Biochemist: How does a nanobody grip a site where greasy methionine, proline and phenylalanine side chains lie among acidic groups and exposed backbone? The target is an MD-2-related lipid-recognition domain-containing protein from Vespidae.

Target: MLLLLGLCVLRLDLVQSDLQIIIDNIDVEVDEEYFGDCEAQACENDEMIAEFSLDCKLIKTLPIDGTMKAILLGMVNGEPTEPTGIDMEMSMCQLVNDTIIGGPLFNAMKVEPKCPLEPTALQVECYNPPMDNFPDFFPPGEYKFTFDLTHDDAHLFLFEVYLTLY

Starting nanobody, with both chains numbered sequentially: QVQLQESGGGLVQPGGSLRLSCAASGFTFSSYYMYWVRQAPEKGLEWVSTIYKDSSTAYYKDSVKGRFTVSRDNAKNTLYLQMNSLKPEDAAQYYCATVQNFGFLLETYRGQGTQVTVSS

Co-folded model of the target and the binder:
Amino acid sequence: MLLLLGLCVLRLDLVQSDLQIIIDNIDVEVDEEYFGDCEAQACENDEMIAEFSLDCKLIKTLPIDGTMKAILLGMVNGEPTEPTGIDMEMSMCQLVNDTIIGGPLFNAMKVEPKCPLEPTALQVECYNPPMDNFPDFFPPGEYKFTFDLTHDDAHLFLFEVYLTLY
Amino acid sequence: QVQLQESGGGLVQPGGSLRLSCAASGFTFSSYYMYWVRQAPEKGLEWVSTIYKDSSTAYYKDSVKGRFTVSRDNAKNTLYLQMNSLKPEDAAQYYCATVQNFGFLLETYRGQGTQVTVSS
């Protein structure tokens, strides 16, 4: 009756990654109909862990049928062109209800996860996202991570992270 | 239950060739990127090759480019690695791997591996 709790625990346990990641740069672009006063920046640290700050305001309820895409690309000759196989798509409501990435993020921002997401401050200071399940065999090098919330082919929230995996 | 089973390893002389196979089951093979990784006794896991889910593009570690060819047969749920001009530094346990995501949850799956030994 005790299932292999190891698998469930590993999925719910935010085990620290052996990988060392530095965020080199962050760009954020928003639709001003929905977002105001957005800024994002990498946080420096001596521990080679990915940390960033976000200071943003949601000023209009997000559309319930928005689509989130997240993709990781390898950098080749300064261009983000090499697919890594990390490529995910979900609805905005799936993000809000997610307990692995979304839950910790919304908790850190002190935001109640409700779909659709209603106007609120979206703020974290030097947040370290859960990276414990990141594949441990990806080669060291430069990568671009893109988080892109769209509705009707318009970018509502575009978050681009340039990072180095050591 | 994702299952990956490697085969085709063995002992080969330098300059020789081997063809590795990876039989996959328990998931929709054609929907996922596949990877070859290897591990020598004194090293961690080392990426060797990536192949797109539709076989359209493959990438290789620089030291194996031109010598190794990854391919897949989505109808047979099988991944292959053709290794030519083998060198002593290619000796390792070879694993096929895939990464699945459900929302932001990433899970890495690897088989038991197959041993490649190159006599020097």

Structural biologist: Every structure and binding outcome here is a computed prediction, with nothing measured.

Biochemist: The first trial puts aspartate in place of Gly103, a CDR3 residue that grazes target Met88 and Met90. Is this predicted to bind better?

Structural biologist: No, far worse, with no reliable placement on the target. This spot may lack room for a side chain, especially a charged one.

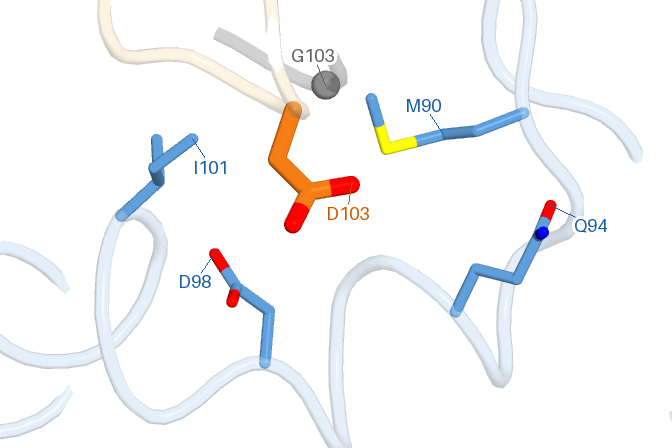
Aspartate (orange) in place of Gly103 (gray), with target Met90, Gln94, Asp98 and Ile101 (blue). The close-ups each come from a single predicted structure, whose polar contacts are dashed; the description keeps to bonds found in a majority of the models.

Biochemist: Val99 in CDR3 rests against target Pro135 and Phe137. How do you rate tyrosine in its place?

Structural biologist: Most likely very harmful. No convincing complex emerges, perhaps because tyrosine is too bulky.

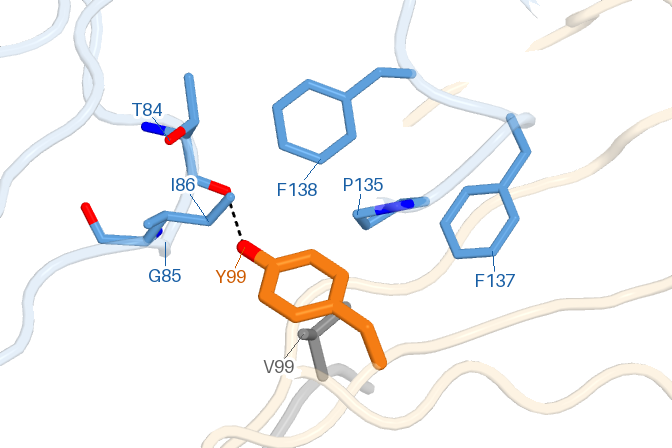
Tyrosine in place of Val99, with target Pro135, Phe137 and Phe138.

Biochemist: In CDR3, take glycine in place of Ala97, which brushes target Phe137, and isoleucine in place of Phe104, which meets a target patch including Met88, Met90 and Leu95. Do they undermine the running best?

Structural biologist: Yes, severely, the prediction suggests. The binding geometry becomes uncertain, and neither replacement can be blamed alone.

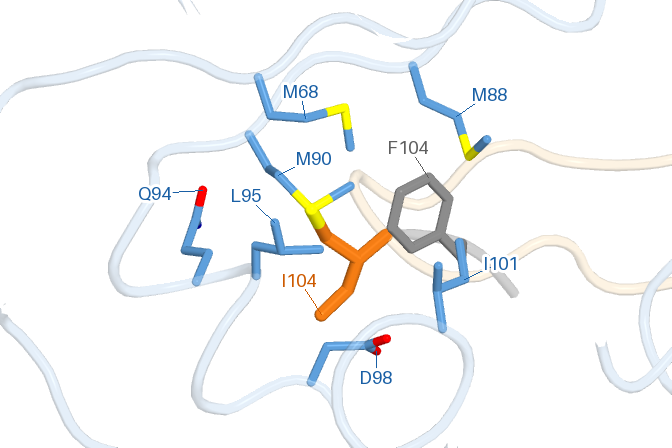
Isoleucine in place of Phe104, with target Met88, Met90 and Leu95.

Biochemist: Does isoleucine in place of Val99, beside target Pro135 and Phe137, strengthen binding?

Structural biologist: Yes, predicted binding improves, and this becomes the running best. Ile99 keeps both contacts and reaches target Phe138, so its extra carbon probably fills a small hydrophobic gap.

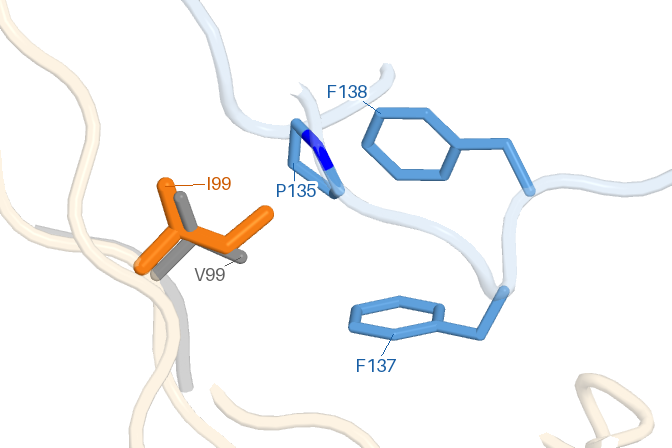
Isoleucine in place of Val99, with target Pro135, Phe137 and Phe138.

Biochemist: How does phenylalanine in place of Ile99, against those same target residues, rank?

Structural biologist: Below the running best, as modelled. The ring adds target Gly85 and Ile86, and hydrogen bonds form elsewhere, but binder Asn101 and Leu105 lose target Met88 and Asn133, respectively. Its bulk may displace the rest of CDR3.

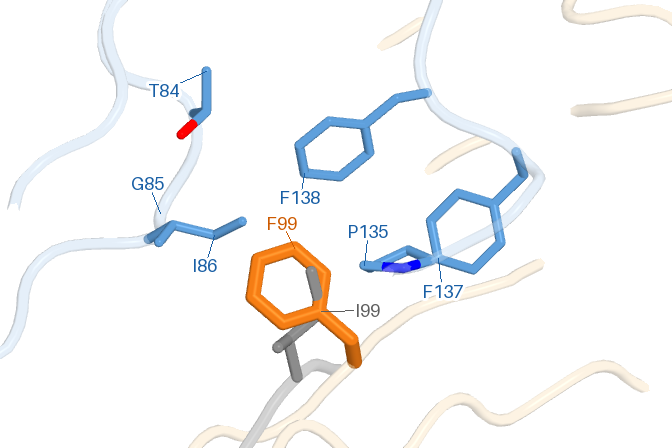
Phenylalanine in place of Ile99, with target Gly85, Ile86 and Phe137.

Biochemist: Neither Ser55 nor Thr57 in CDR2 makes lasting target contact. With glycine in place of Ser55 and aspartate in place of Thr57, is the binder better?

Structural biologist: Yes, predicted better, and both are carried forward. Neither engages the target steadily, though binder Leu106 gains target Pro135. The contacts offer no clear explanation, nor can the credit be divided.

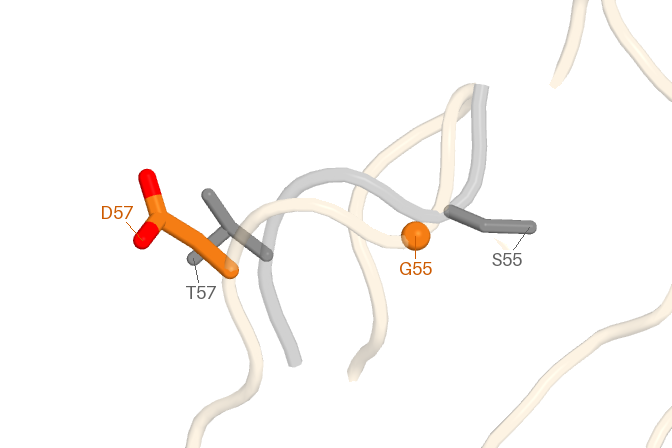
Glycine in place of Ser55 and aspartate in place of Thr57, with no target residue close enough to draw.

Biochemist: Leu106 in CDR3 now lies against target Ile86, Met88 and Pro135. How would you rate isoleucine there?

Structural biologist: Very harmful, most likely. Those contacts persist, but others shift, and framework Trp47 loses target Phe137. Branching nearer the backbone may alter how the loop sits.

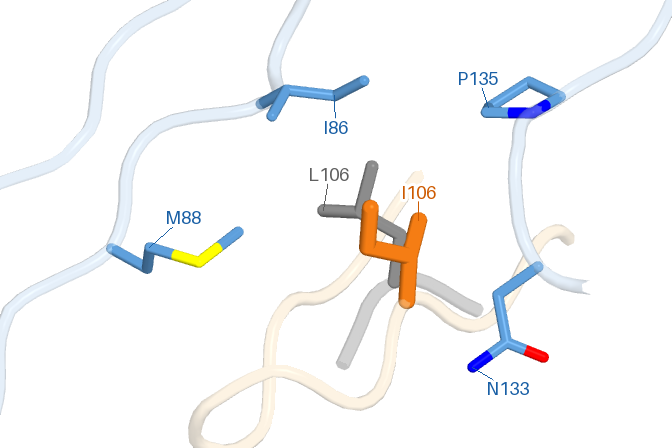
Isoleucine in place of Leu106, the old binder overlaid on the new pose, with target Ile86, Met88 and Pro135.

Biochemist: Does histidine in place of Tyr59, a CDR2 residue touching target Glu82 and Pro83, undermine the running best?

Structural biologist: No, it is predicted to keep pace, though Tyr59 stays. Histidine retains only target Glu82, suggesting that this position's proline contact matters little.

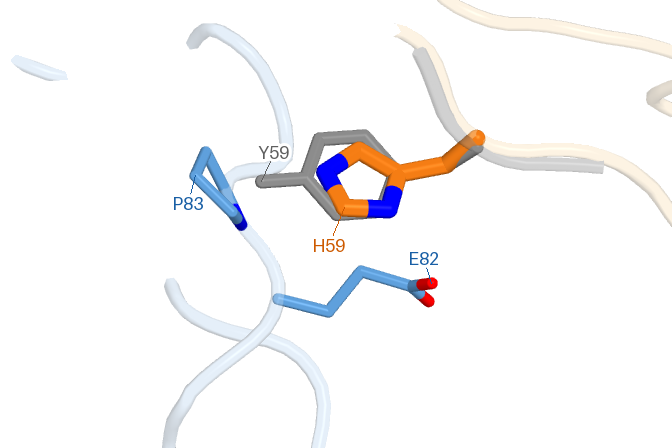
Histidine in place of Tyr59, with target Glu82 and Pro83.

Biochemist: Tyr35 in CDR1 touches target Thr84 and Phe137 and hydrogen-bonds to the Thr84 backbone. Does phenylalanine in its place strengthen binding?

Structural biologist: No, predicted binding weakens. The ring keeps both contacts, but the hydrogen bond goes with the hydroxyl, which probably explains the loss.

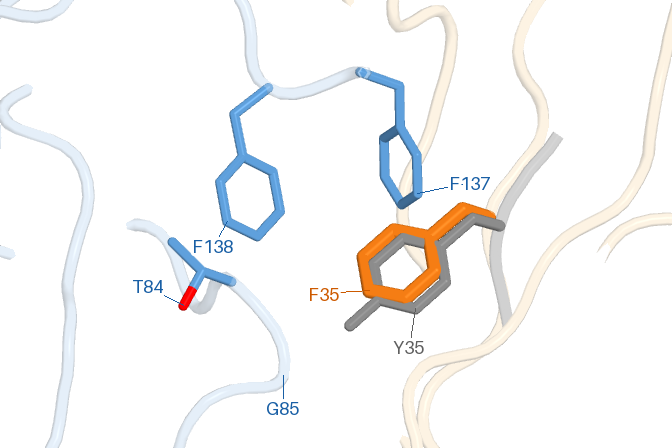
Phenylalanine in place of Tyr35, with target Thr84 and Phe137.

Biochemist: Where does serine in place of Tyr35 rank, facing the same target Thr84 and Phe137?

Structural biologist: Far below the running best in the predictions, without a dependable bound structure. Serine has a hydroxyl, but is presumably too short to reach that backbone or replace the ring's packing.

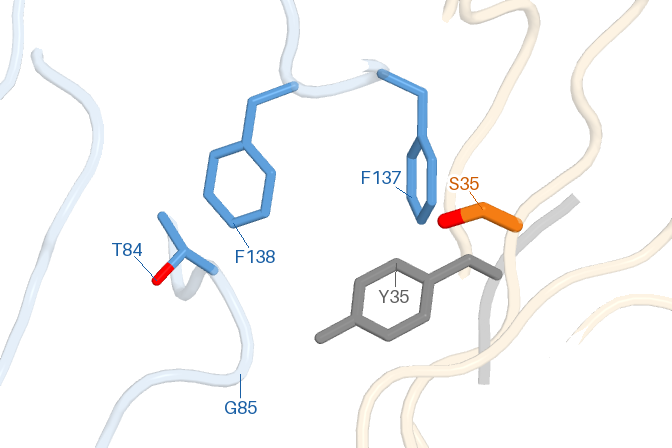
Serine in place of Tyr35, with target Thr84 and Phe137.

Biochemist: Ile99 nestles against target Pro135, Phe137 and Phe138. Does serine in its place make a better binder?

Structural biologist: No, predicted far worse, and its placement is unresolved. A small polar group probably leaves this greasy recess unfilled.

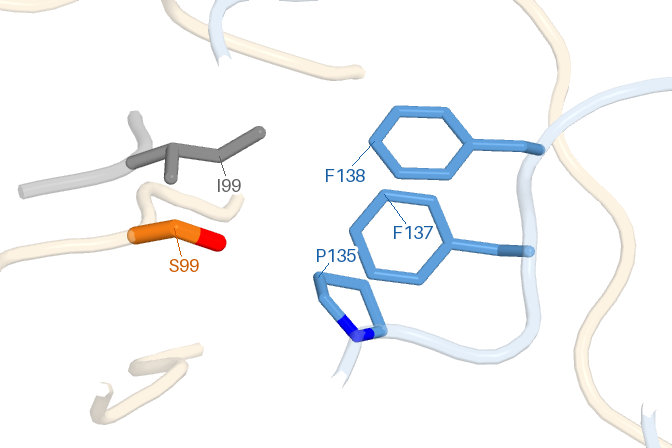
Serine in place of Ile99, with target Pro135, Phe137 and Phe138.

Biochemist: Rate phenylalanine in place of Leu106, which contacts target Ile86, Met88 and Pro135.

Structural biologist: Harmful, most likely. It adds target Asn133 and Phe134, but binder Asn101 loses target Met88 and binder Phe104 changes partners. As with isoleucine, a different shape may disturb the neighbours.

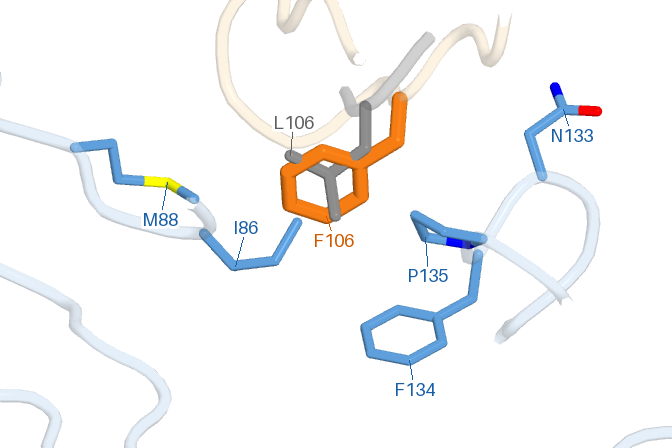
Phenylalanine in place of Leu106, with target Met88, Asn133 and Phe134.

Biochemist: Leu105 in CDR3 touches target Asn133. Does phenylalanine there undermine the running best?

Structural biologist: No, it is expected to hold level, and Leu105 stays. The ring also reaches target Ile100, without evident benefit.

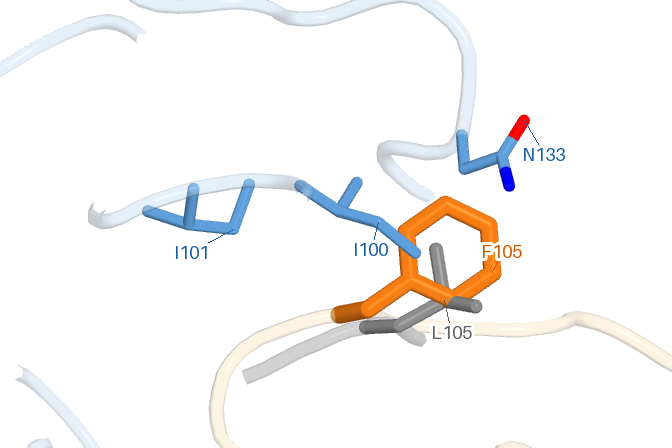
Phenylalanine in place of Leu105, with target Ile100 and Asn133.

Biochemist: Does serine in place of Gly103, which skims target Met88 and Met90, strengthen binding?

Structural biologist: No, computed binding gets weaker. Serine only grazes target Asp98, and binder Leu106 loses target Pro135. Together with the aspartate trial, this suggests the loop needs glycine's smallness or backbone freedom.

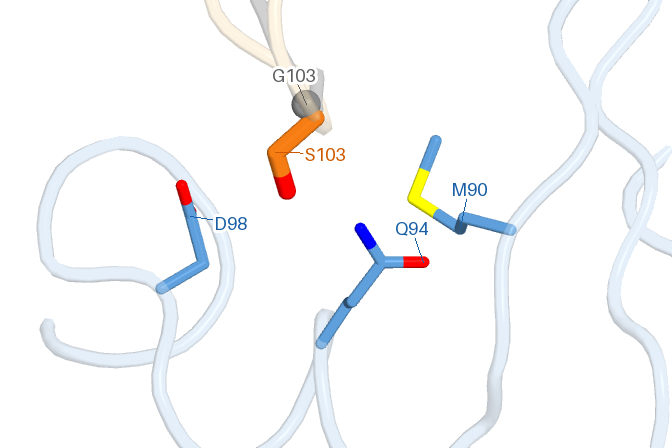
Serine in place of Gly103, with target Met90, Gln94 and Asp98.

Biochemist: Tyr33 in CDR1 lies on target Pro83 and Gly85. How does arginine in its place rank?

Structural biologist: Far below the running best, with no trustworthy complex predicted. A flexible, charged chain is probably a poor substitute for a flat ring against proline and backbone.

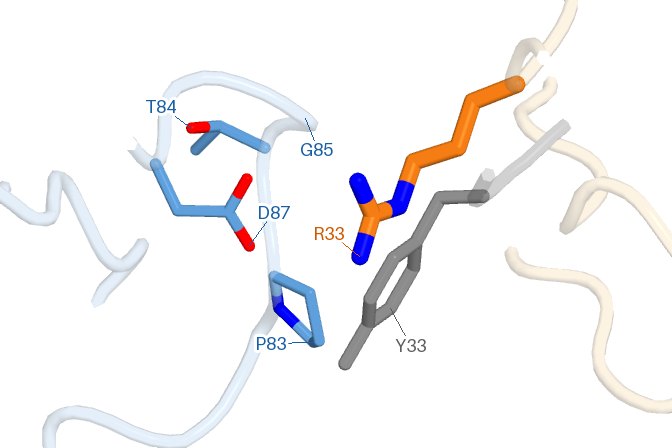
Arginine in place of Tyr33, with target Pro83 and Gly85.

Biochemist: Binder Phe104 now contacts target Ala70, Met88, Met90, Leu95, Ile101 and Phe147. Does leucine in its place undermine that grip?

Structural biologist: No, it is predicted to build on it, and becomes the running best. Leu104 keeps target Met90, Leu95 and Ile101, and meets target Asp98, hydrogen-bonding to it through its own backbone. Binder Glu107 also gains a hydrogen bond to target Asn133. The smaller side chain may let the loop settle more snugly.

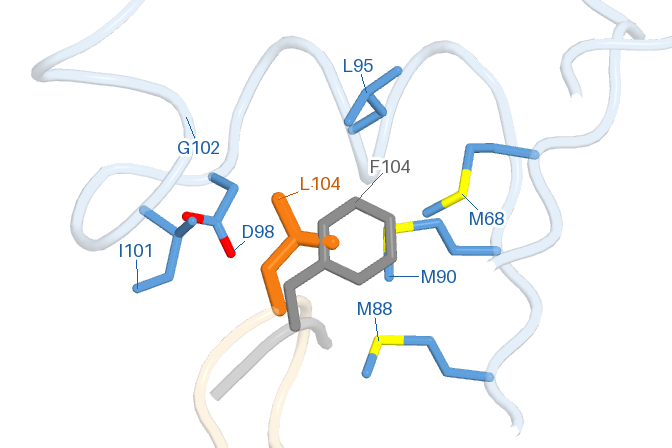
Leucine in place of Phe104, with target Met90, Leu95, Asp98 and Ile101.

Biochemist: Take asparagine in place of Tyr35, which meets target Thr84 and Phe137, with arginine in place of Tyr59, which meets target Glu82 and Pro83. Is that the better binder?

Structural biologist: No, predicted far worse, with no credible binding arrangement. Earlier trials make losing Tyr35 a plausible cause, but this one cannot separate the replacements.

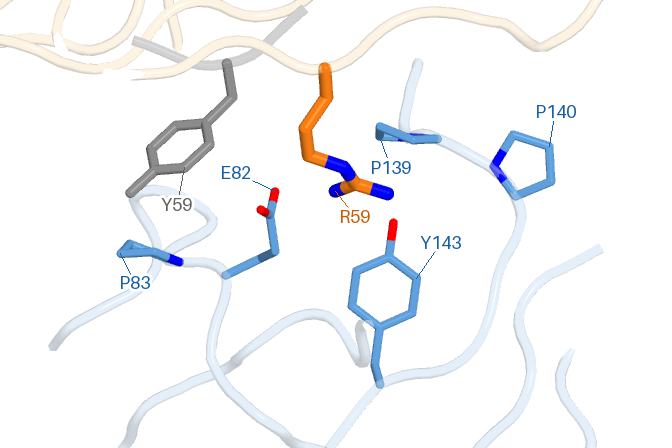
Arginine in place of Tyr59, with target Glu82, Pro83 and Pro139.

Biochemist: Which design ranks highest overall?

Structural biologist: The one carrying Gly55, Asp57, Ile99 and Leu104. It is predicted to bind far better than the start, with a confidently modelled interface.

Its sequence: QVQLQESGGGLVQPGGSLRLSCAASGFTFSSYYMYWVRQAPEKGLEWVSTIYKDGSDAYYKDSVKGRFTVSRDNAKNTLYLQMNSLKPEDAAQYYCATIQNFGLLLETYRGQGTQVTVSS

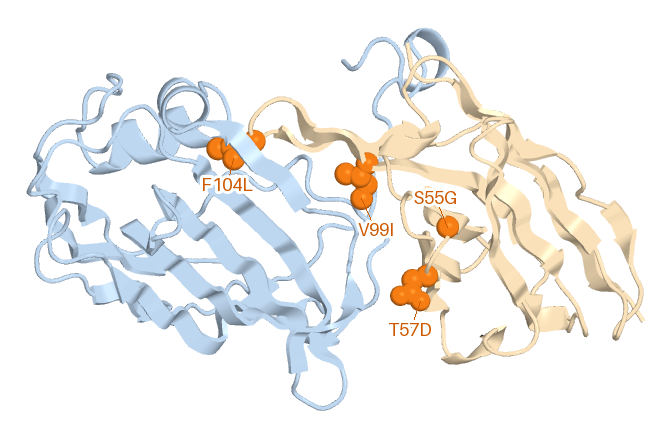
The final complex, with the target pale blue, the binder pale orange and side chains that differ from the start as orange spheres.

Biochemist: What does this target want from a binder?

Structural biologist: The predictions favor closely fitted hydrophobic side chains in CDR3. Ile99 meets the target loop around Phe137, supported by framework Val37 and Trp47. Leu104 covers target Met90 and the helical Leu95 and Ile101, while Leu106 spans target Ile86, Met88 and Pro135. In CDR1, they favor Tyr33 against target Pro83, and both the ring and hydroxyl of Tyr35 at target Thr84.

They also favor keeping binder Gly103 and pairing Gly55 with Asp57, while positions 59 and 105 tolerate histidine and phenylalanine, respectively. They argue against aromatic rings at binder positions 99 and 106, isoleucine at 106, small polar residues at 35 and 99, and arginine at 33. Shape appears to matter more here than touching additional target residues.